# Editing a nanobody against a Brevundimonas DUF3617 protein

The target is a DUF3617 family protein from an unclassified Brevundimonas, possibly just one domain of it. Its site combines strands and neighbouring loops with a largely hydrophobic N-terminal stretch.

Target sequence: MRFLPLMIAASGALALTACSQADRKDAGEPVEATASESGAPITTADFPSPRAGLWRTTTVRDGGEPEIETRCEGPAKPFETPEAMEGCTDTASRIPGGVRFDRKCMADGKPASLSITMTGDFKTRANMNMDYKATLPNGETVESSERGQSVYLGPCAAGQAPGVVEDGQE

Starting nanobody sequence: EVQLVESGGGLVQPGGSLRLSCAASGGDSNLYNVGWFRQAPGKEREFVAAINSLVRMLAYADSVKGRFTISADNSKNTAYLQMNSLKPEDTAVYYCAKRRSPRSYDWGQGTLVTVSS

This is the structural model for those sequences.
Amino acid sequence: MRFLPLMIAASGALALTACSQADRKDAGEPVEATASESGAPITTADFPSPRAGLWRTTTVRDGGEPEIETRCEGPAKPFETPEAMEGCTDTASRIPGGVRFDRKCMADGKPASLSITMTGDFKTRANMNMDYKATLPNGETVESSERGQSVYLGPCAAGQAPGVVEDGQE
Amino acid sequence: EVQLVESGGGLVQPGGSLRLSCAASGGDSNLYNVGWFRQAPGKEREFVAAINSLVRMLAYADSVKGRFTISADNSKNTAYLQMNSLKPEDTAVYYCAKRRSPRSYDWGQGTLVTVSS
């Protein structure tokens, strides 16, 4: 029985966080990245989240086969910021159409980096992309990517708990 | 060629705790990017937790957040899964996996965890 490819640790955390994050309900306007024109720094508290309801996400990992998952997103939750770590620098910034989180680390003189972008209106469509690159202690370079596209399908079924929707459930 | 060996599985009552270990040996035995997966009878293998020590990131499946903790000791080439507040639905064979390439993993043989009264 084949399991879908493991997301890298950073990938898996952030992909799962993106899929499990619920946004503040916003029927009139998507939560856009603010302060893009002001130059003021932002934090992950400024990041948008999908509105509550049923979302279908198509994820492509490392150019592989699309993986499709439908989730019932509950009430808005803050973006889960990765735990701060020595040797890493975190940056949150605005980009065209959304926001970006960057973590850059140095361990034993070897660089590692993670980048996440979140774009879209977050009420009908949302995109979450992730890029990971590291130089291992043995000098090998590894890279990984996830490209997630989410489409709003409407409210969750009555009484449906937040989470992945299995076959035969509504 | 790396070999991964899981240990620490067993029978435990609901609400109990277990700590799983994954020891890597052989060729390239680092566990900088390592995860835990599980497979319950009749189900597909599912993601549980992962750690990337190079970017200092952790990942958990929603079903285990707050109850399970992944860690790695790269000086010993060993990864751990601390499982607390175990539920019957946590019953599965647990596998350690090291990412070999973007779409390819090295897997252990698994360790059985049974949560039953």

Numbering runs sequentially along each chain, without an antibody scheme. All structures were computed, and every effect comes from scoring a predicted interface, with nothing measured.

Initially, the binder's CDR2 lay against target residues including M85, L114 and Y132, while its CDR3 reached target D62 and S144. Each variant was built on the reference, the best design so far, and all edits refer to the binder.

## 1. Y32M, A50N, R99K, Y105E

Variant Y32M/A50N/R99K/Y105E was predicted to lower affinity. In a shifted pose, M32 lost the tyrosine's packing on target P137, and K99 kept neither the arginine's salt bridge to target D62 nor its hydrogen bond to target S144. These losses may have outweighed new hydrogen bonds from N50 to the target backbone at M7 and A9, and E105's packing on target L4.

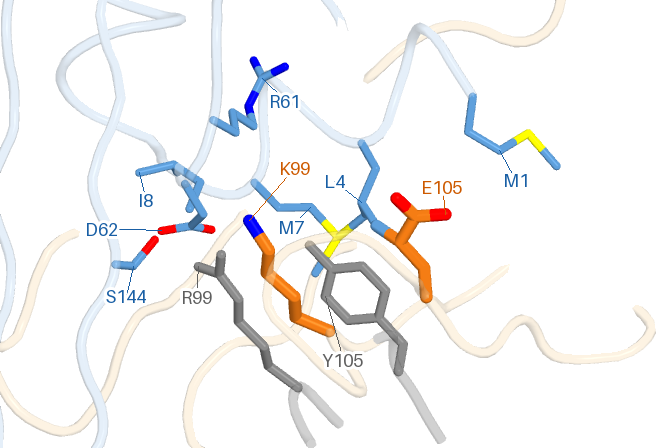
R99K and Y105E near target L4, M7, D62 and S144, with old side chains gray, new ones orange and target residues blue. Each close-up shows one of several predicted models, with close polar atoms joined by dashes; some don't hold up in repeat predictions, and the text doesn't count them.

## 2. L54S, M57A, P102V, Y105I

With L54S, M57A, P102V and Y105I, the binder was expected to grip far more loosely than the reference. The complex could not be modelled reliably. M57 had packed on target P82 and L114, and P102 on target D62, while the other two residues made only glancing contacts. Shortening M57 plausibly removed useful hydrophobic surface.

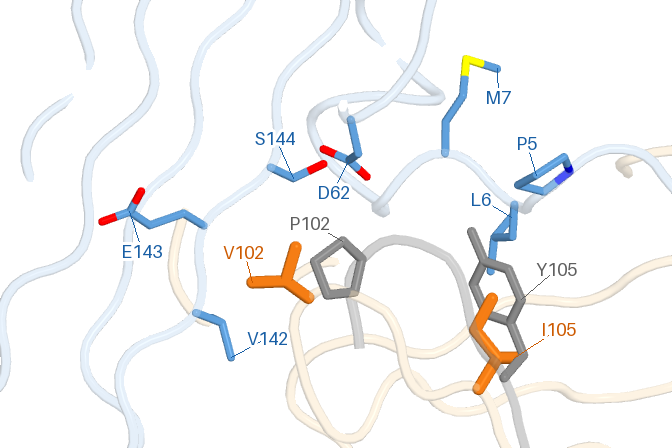
P102V and Y105I, laid onto the reference pose, near target P5, L6 and D62.

## 3. V55Y, L58D, R99H, Y105E

For predicted binding, V55Y, L58D, R99H and Y105E were strongly detrimental, leaving no dependable pose. V55 had nestled against target A112, S113 and Y132, its backbone hydrogen-bonded to target R103. Tyrosine may have been too bulky there, and the mostly uncharged H99 was a poor substitute in the salt bridge to target D62.

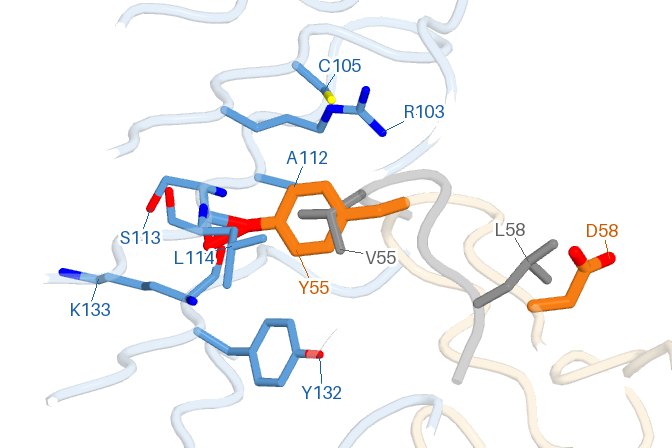
V55Y and L58D near target R103, A112, S113 and Y132.

## 4. Y32E, L58H, A59G, Y105S

Y32E, L58H, A59G and Y105S yielded a binder predicted to grip less firmly than the reference. As the pose moved, position 32 traded target P137 for packing on target Y132 and L136, plus a hydrogen bond to the former. Positions 58 and 59 still lacked steady contacts, and S105 only brushed target M7. These contacts do not explain the decline.

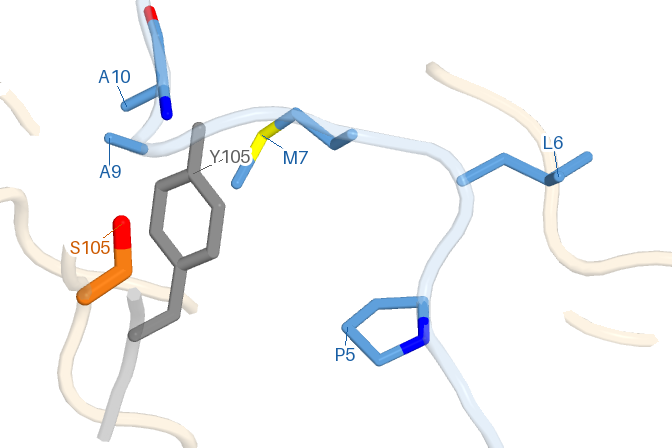
Y105S near target P5, L6 and M7.

## 5. V55H, Y105L

The variant carrying V55H and Y105L was modelled as a much weaker binder, with no trustworthy placement. Y105 had scarcely reached target P5, so suspicion falls more on replacing the compact, well-packed V55 with a larger polar ring.

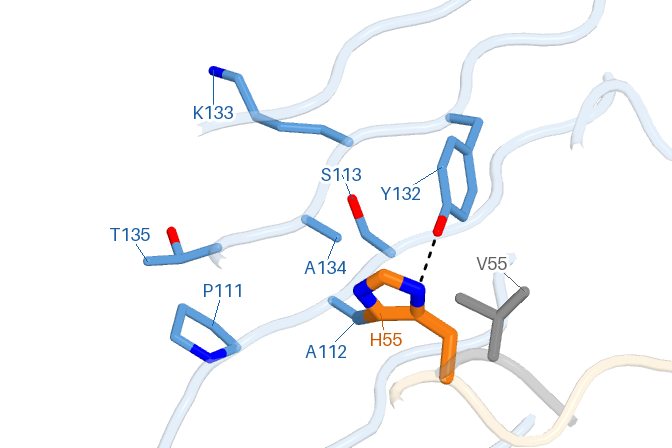
V55H near target A112, S113 and Y132.

## 6. D28L, A50P, N52P, L58E

When evaluated, D28L, A50P, N52P and L58E severely hurt predicted binding, and the pose became uncertain. D28L removed a negative charge near target E140, but N52P removed the amide that hydrogen-bonded to target Y132. Positions 50 and 58 had lacked steady contacts. Two prolines, which restrict the backbone, may also have distorted CDR2.

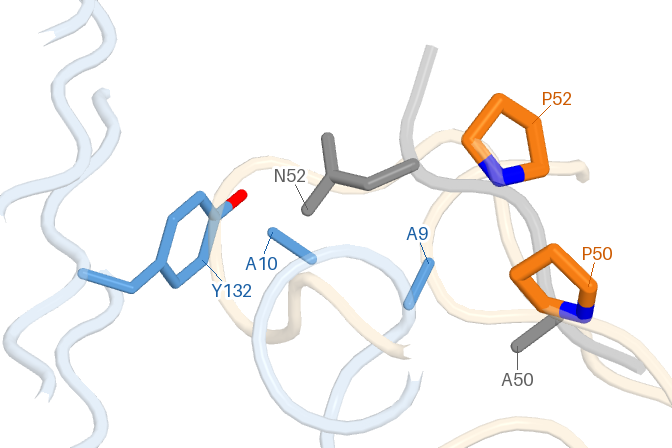
N52P and A50P, laid onto the reference pose, near target A9, A10 and Y132.

## 7. N52Q, P102A

Variant N52Q/P102A was predicted to enhance affinity. The longer Q52 preserved both packing and hydrogen bonding with target Y132, while A102 let go of target D62. In the adjusted pose, binder M57 exchanged target P82 for M130, and binder R56 lost its backbone bond to target R103 but formed a salt bridge with target E83. Better seating of CDR2 is a possible explanation, though neither edit was tested alone. Both entered the reference.

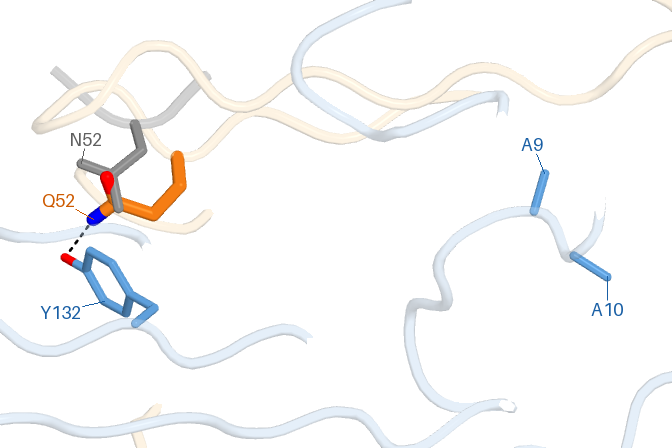
N52Q near target A9, A10 and Y132.

## 8. Y32F, R56F, L58V, Y105F

Once Y32F, R56F, L58V and Y105F were made, the expected grip was far looser, and no convincing complex emerged. R56 had paired with target E83 and hydrogen-bonded to the backbone of target A84, and a phenylalanine side chain can do neither. The other edits were milder, altering Y32's ring against target L136 and P137 and two peripheral residues.

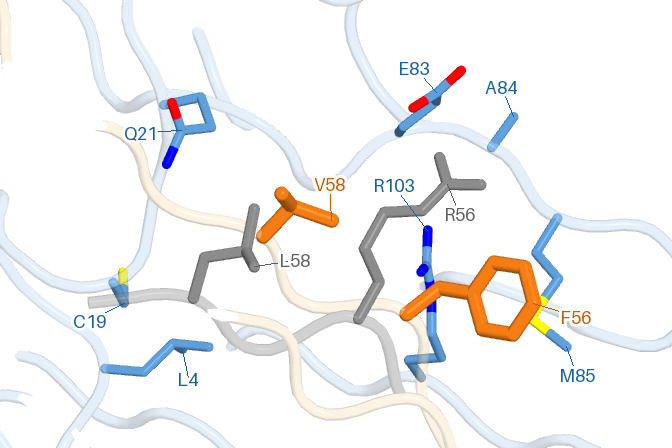
R56F and L58V near target E83, A84 and M85.

## 9. Y32H, N33A, M57L, S101G

For predicted binding, Y32H, N33A, M57L and S101G were beneficial. H32 left target P137, kept L136, and gained packing on V142 and a hydrogen bond to Y132, which binder Q52 stopped making. L57 retained target L114 but lost M130, while A33 and G101 had no steady partners. The pose shifted, and binder D62 bonded to the backbone of target V164. Histidine's small polar ring may suit its mixed surroundings, but the credit cannot be divided. All four edits were carried forward.

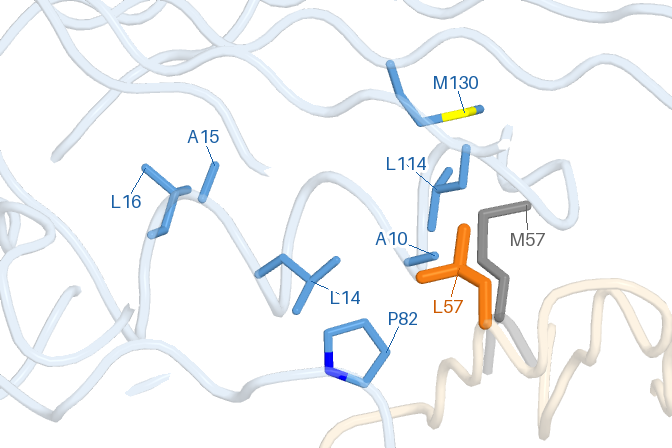
M57L near target P82, L114 and M130.

## 10. H32Q, L54N, R56K, L57F

H32Q, L54N, R56K and L57F produced a much poorer predicted grip, without a reliable pose. Q32 removed the ring packed on target L136 and V142, N54 put a polar group beside mostly hydrophobic residues, and F57 added bulk at target L114. K56 kept its charge, but may not have spanned target E83 and A84 as arginine's broad guanidinium group did.

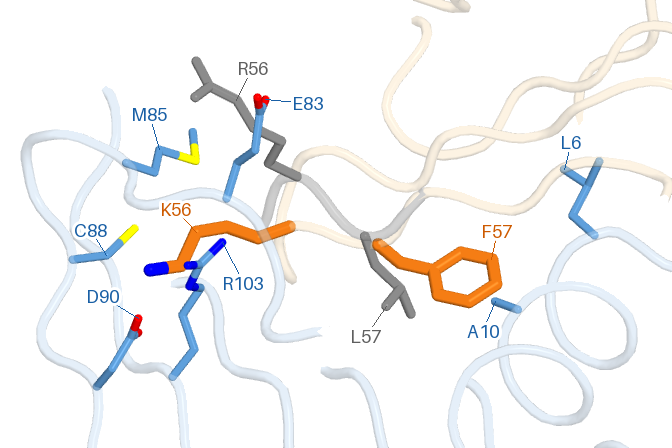
L57F and R56K, laid onto the reference pose, near target E83, M85 and R103.

## 11. A50F, L58T, S104R, Y105F

The variant carrying A50F, L58T, S104R and Y105F was modelled as a stronger binder. Where alanine had made no steady contact, F50 packed on target L4 and M7. F105 also settled on target L4, giving up the tyrosine's packing on P5 and L6 and its bond to the L6 backbone. The shifted pose brought binder L57 onto target M7, while T58 only grazed target A10 and R104 had no steady partner. A hydrophobic cluster around the target's N-terminal stretch probably helped. This variant became the reference.

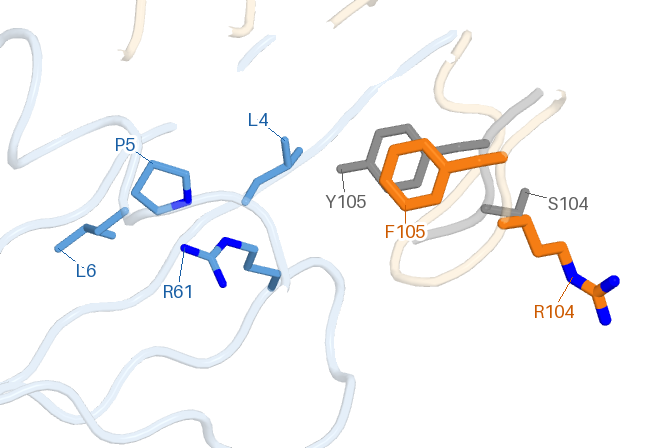
Y105F and S104R near target L4, P5, L6 and R61.

## 12. F50A, R56G

On evaluation, F50A and R56G hurt predicted binding. A50 lost target L4 and only skimmed M7, which binder L57 also released as the pose moved. G56 lost the salt bridge to target E83, the bond to A84 and most contact with M85. Either truncation could explain the decline.

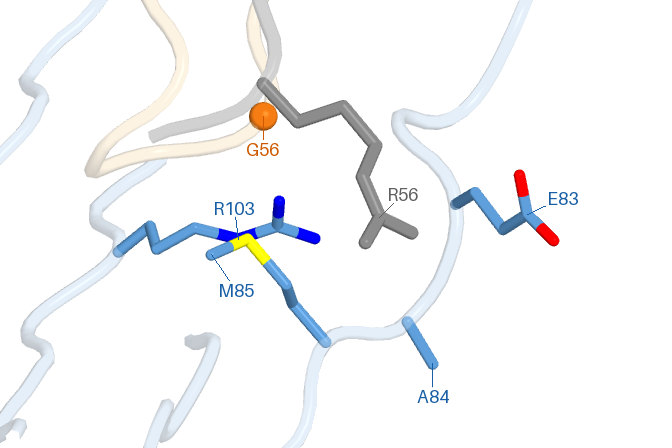
R56G near target E83, A84, M85 and R103.

## 13. F50H, R103Y

Variant F50H/R103Y was predicted to lower affinity sharply, and could not be placed with confidence. Binder R103 had only grazed target E65, whereas F50 had packed on target L4 and M7. A polar ring in that greasy cluster is the likelier cause, although a lost attraction to target E65 may have contributed.

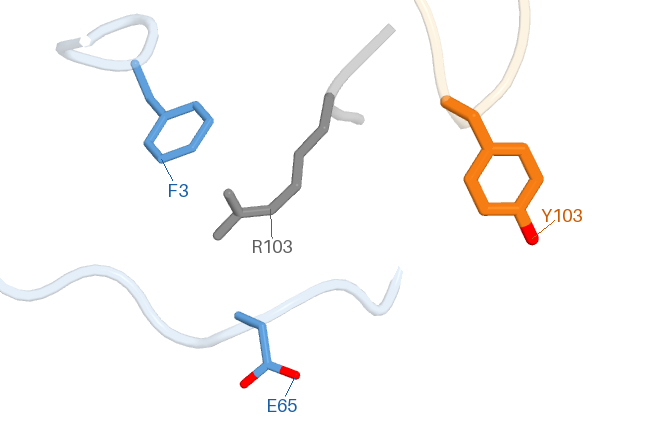
R103Y, laid onto the reference pose, near target F3 and E65.

## 14. H32W, V55Y, R56W, R103L

With H32W, V55Y, R56W and R103L, the expected grip was far looser, and modelling gave no credible pose. Large rings replaced three residues fitted against target Y132, L114 and E83, and two positive charges disappeared. Crowding and the lost salt bridge both seem plausible causes.

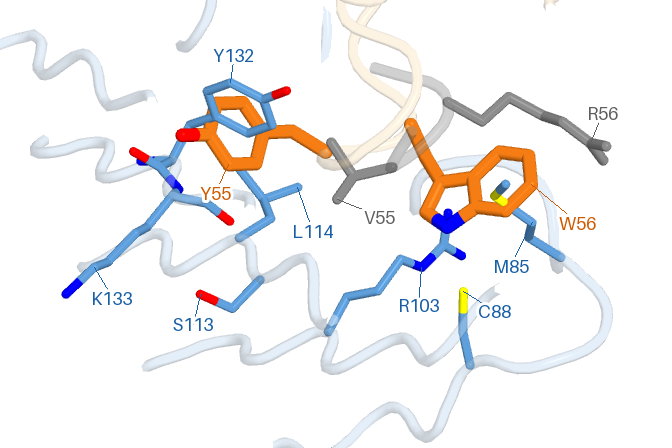
V55Y and R56W, laid onto the reference pose, near target M85, R103, L114 and Y132.

## 15. H32Y, Q52N, R56G, L57M

For predicted binding, H32Y, Q52N, R56G and L57M were strongly detrimental, with no secure pose. Three edits restored starting residues, but the interface had changed: Q52 now packed on target M7 and Y132 and bonded to S144, while L57 touched target M7, L114 and M130. The shorter asparagine may have fallen short, compounding the loss of R56's contacts.

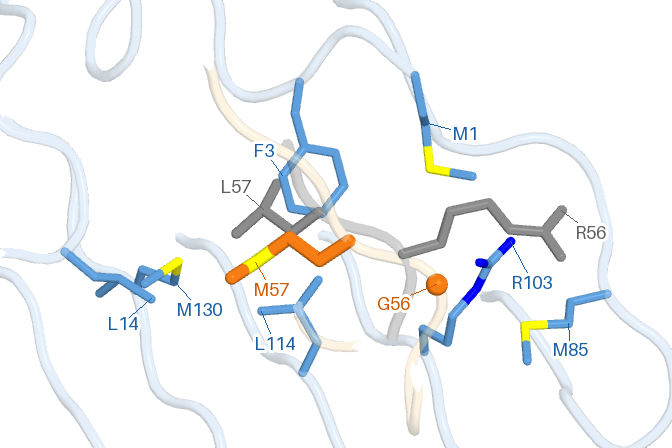
L57M and R56G near target M85, R103, L114 and M130.

## What the target wants

The best design was variant 11, which had a confidently modelled interface and was predicted to bind far better than the start.

Final nanobody sequence: EVQLVESGGGLVQPGGSLRLSCAASGGDSNLHAVGWFRQAPGKEREFVAFIQSLVRLTAYADSVKGRFTISADNSKNTAYLQMNSLKPEDTAVYYCAKRRGARRFDWGQGTLVTVSS

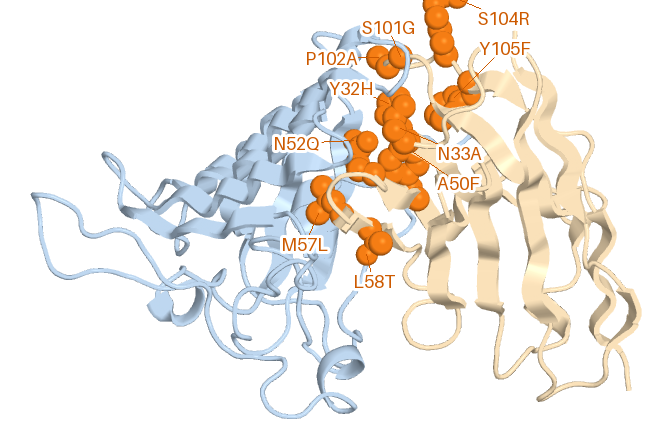
The final complex, with the target pale blue, the binder pale orange and side chains that differ from the start as orange spheres.

The predictions favor a CDR2-centred interface with hydrophobic cover for target L4 and M7, supplied by binder F50, L57 and F105 alongside framework F47. Around target Y132, they favor a compact valine at binder position 55, a small polar ring at 32 and a long amide at 52. They also favor keeping the binder's salt bridges: R56 to target E83, R99 to target D62, and framework D62 to target R71.

They argue against rings at binder position 55, replacing arginine at 56 or 99, and proline or polar residues at 50. Because edits always came in groups, each single-position preference remains an inference.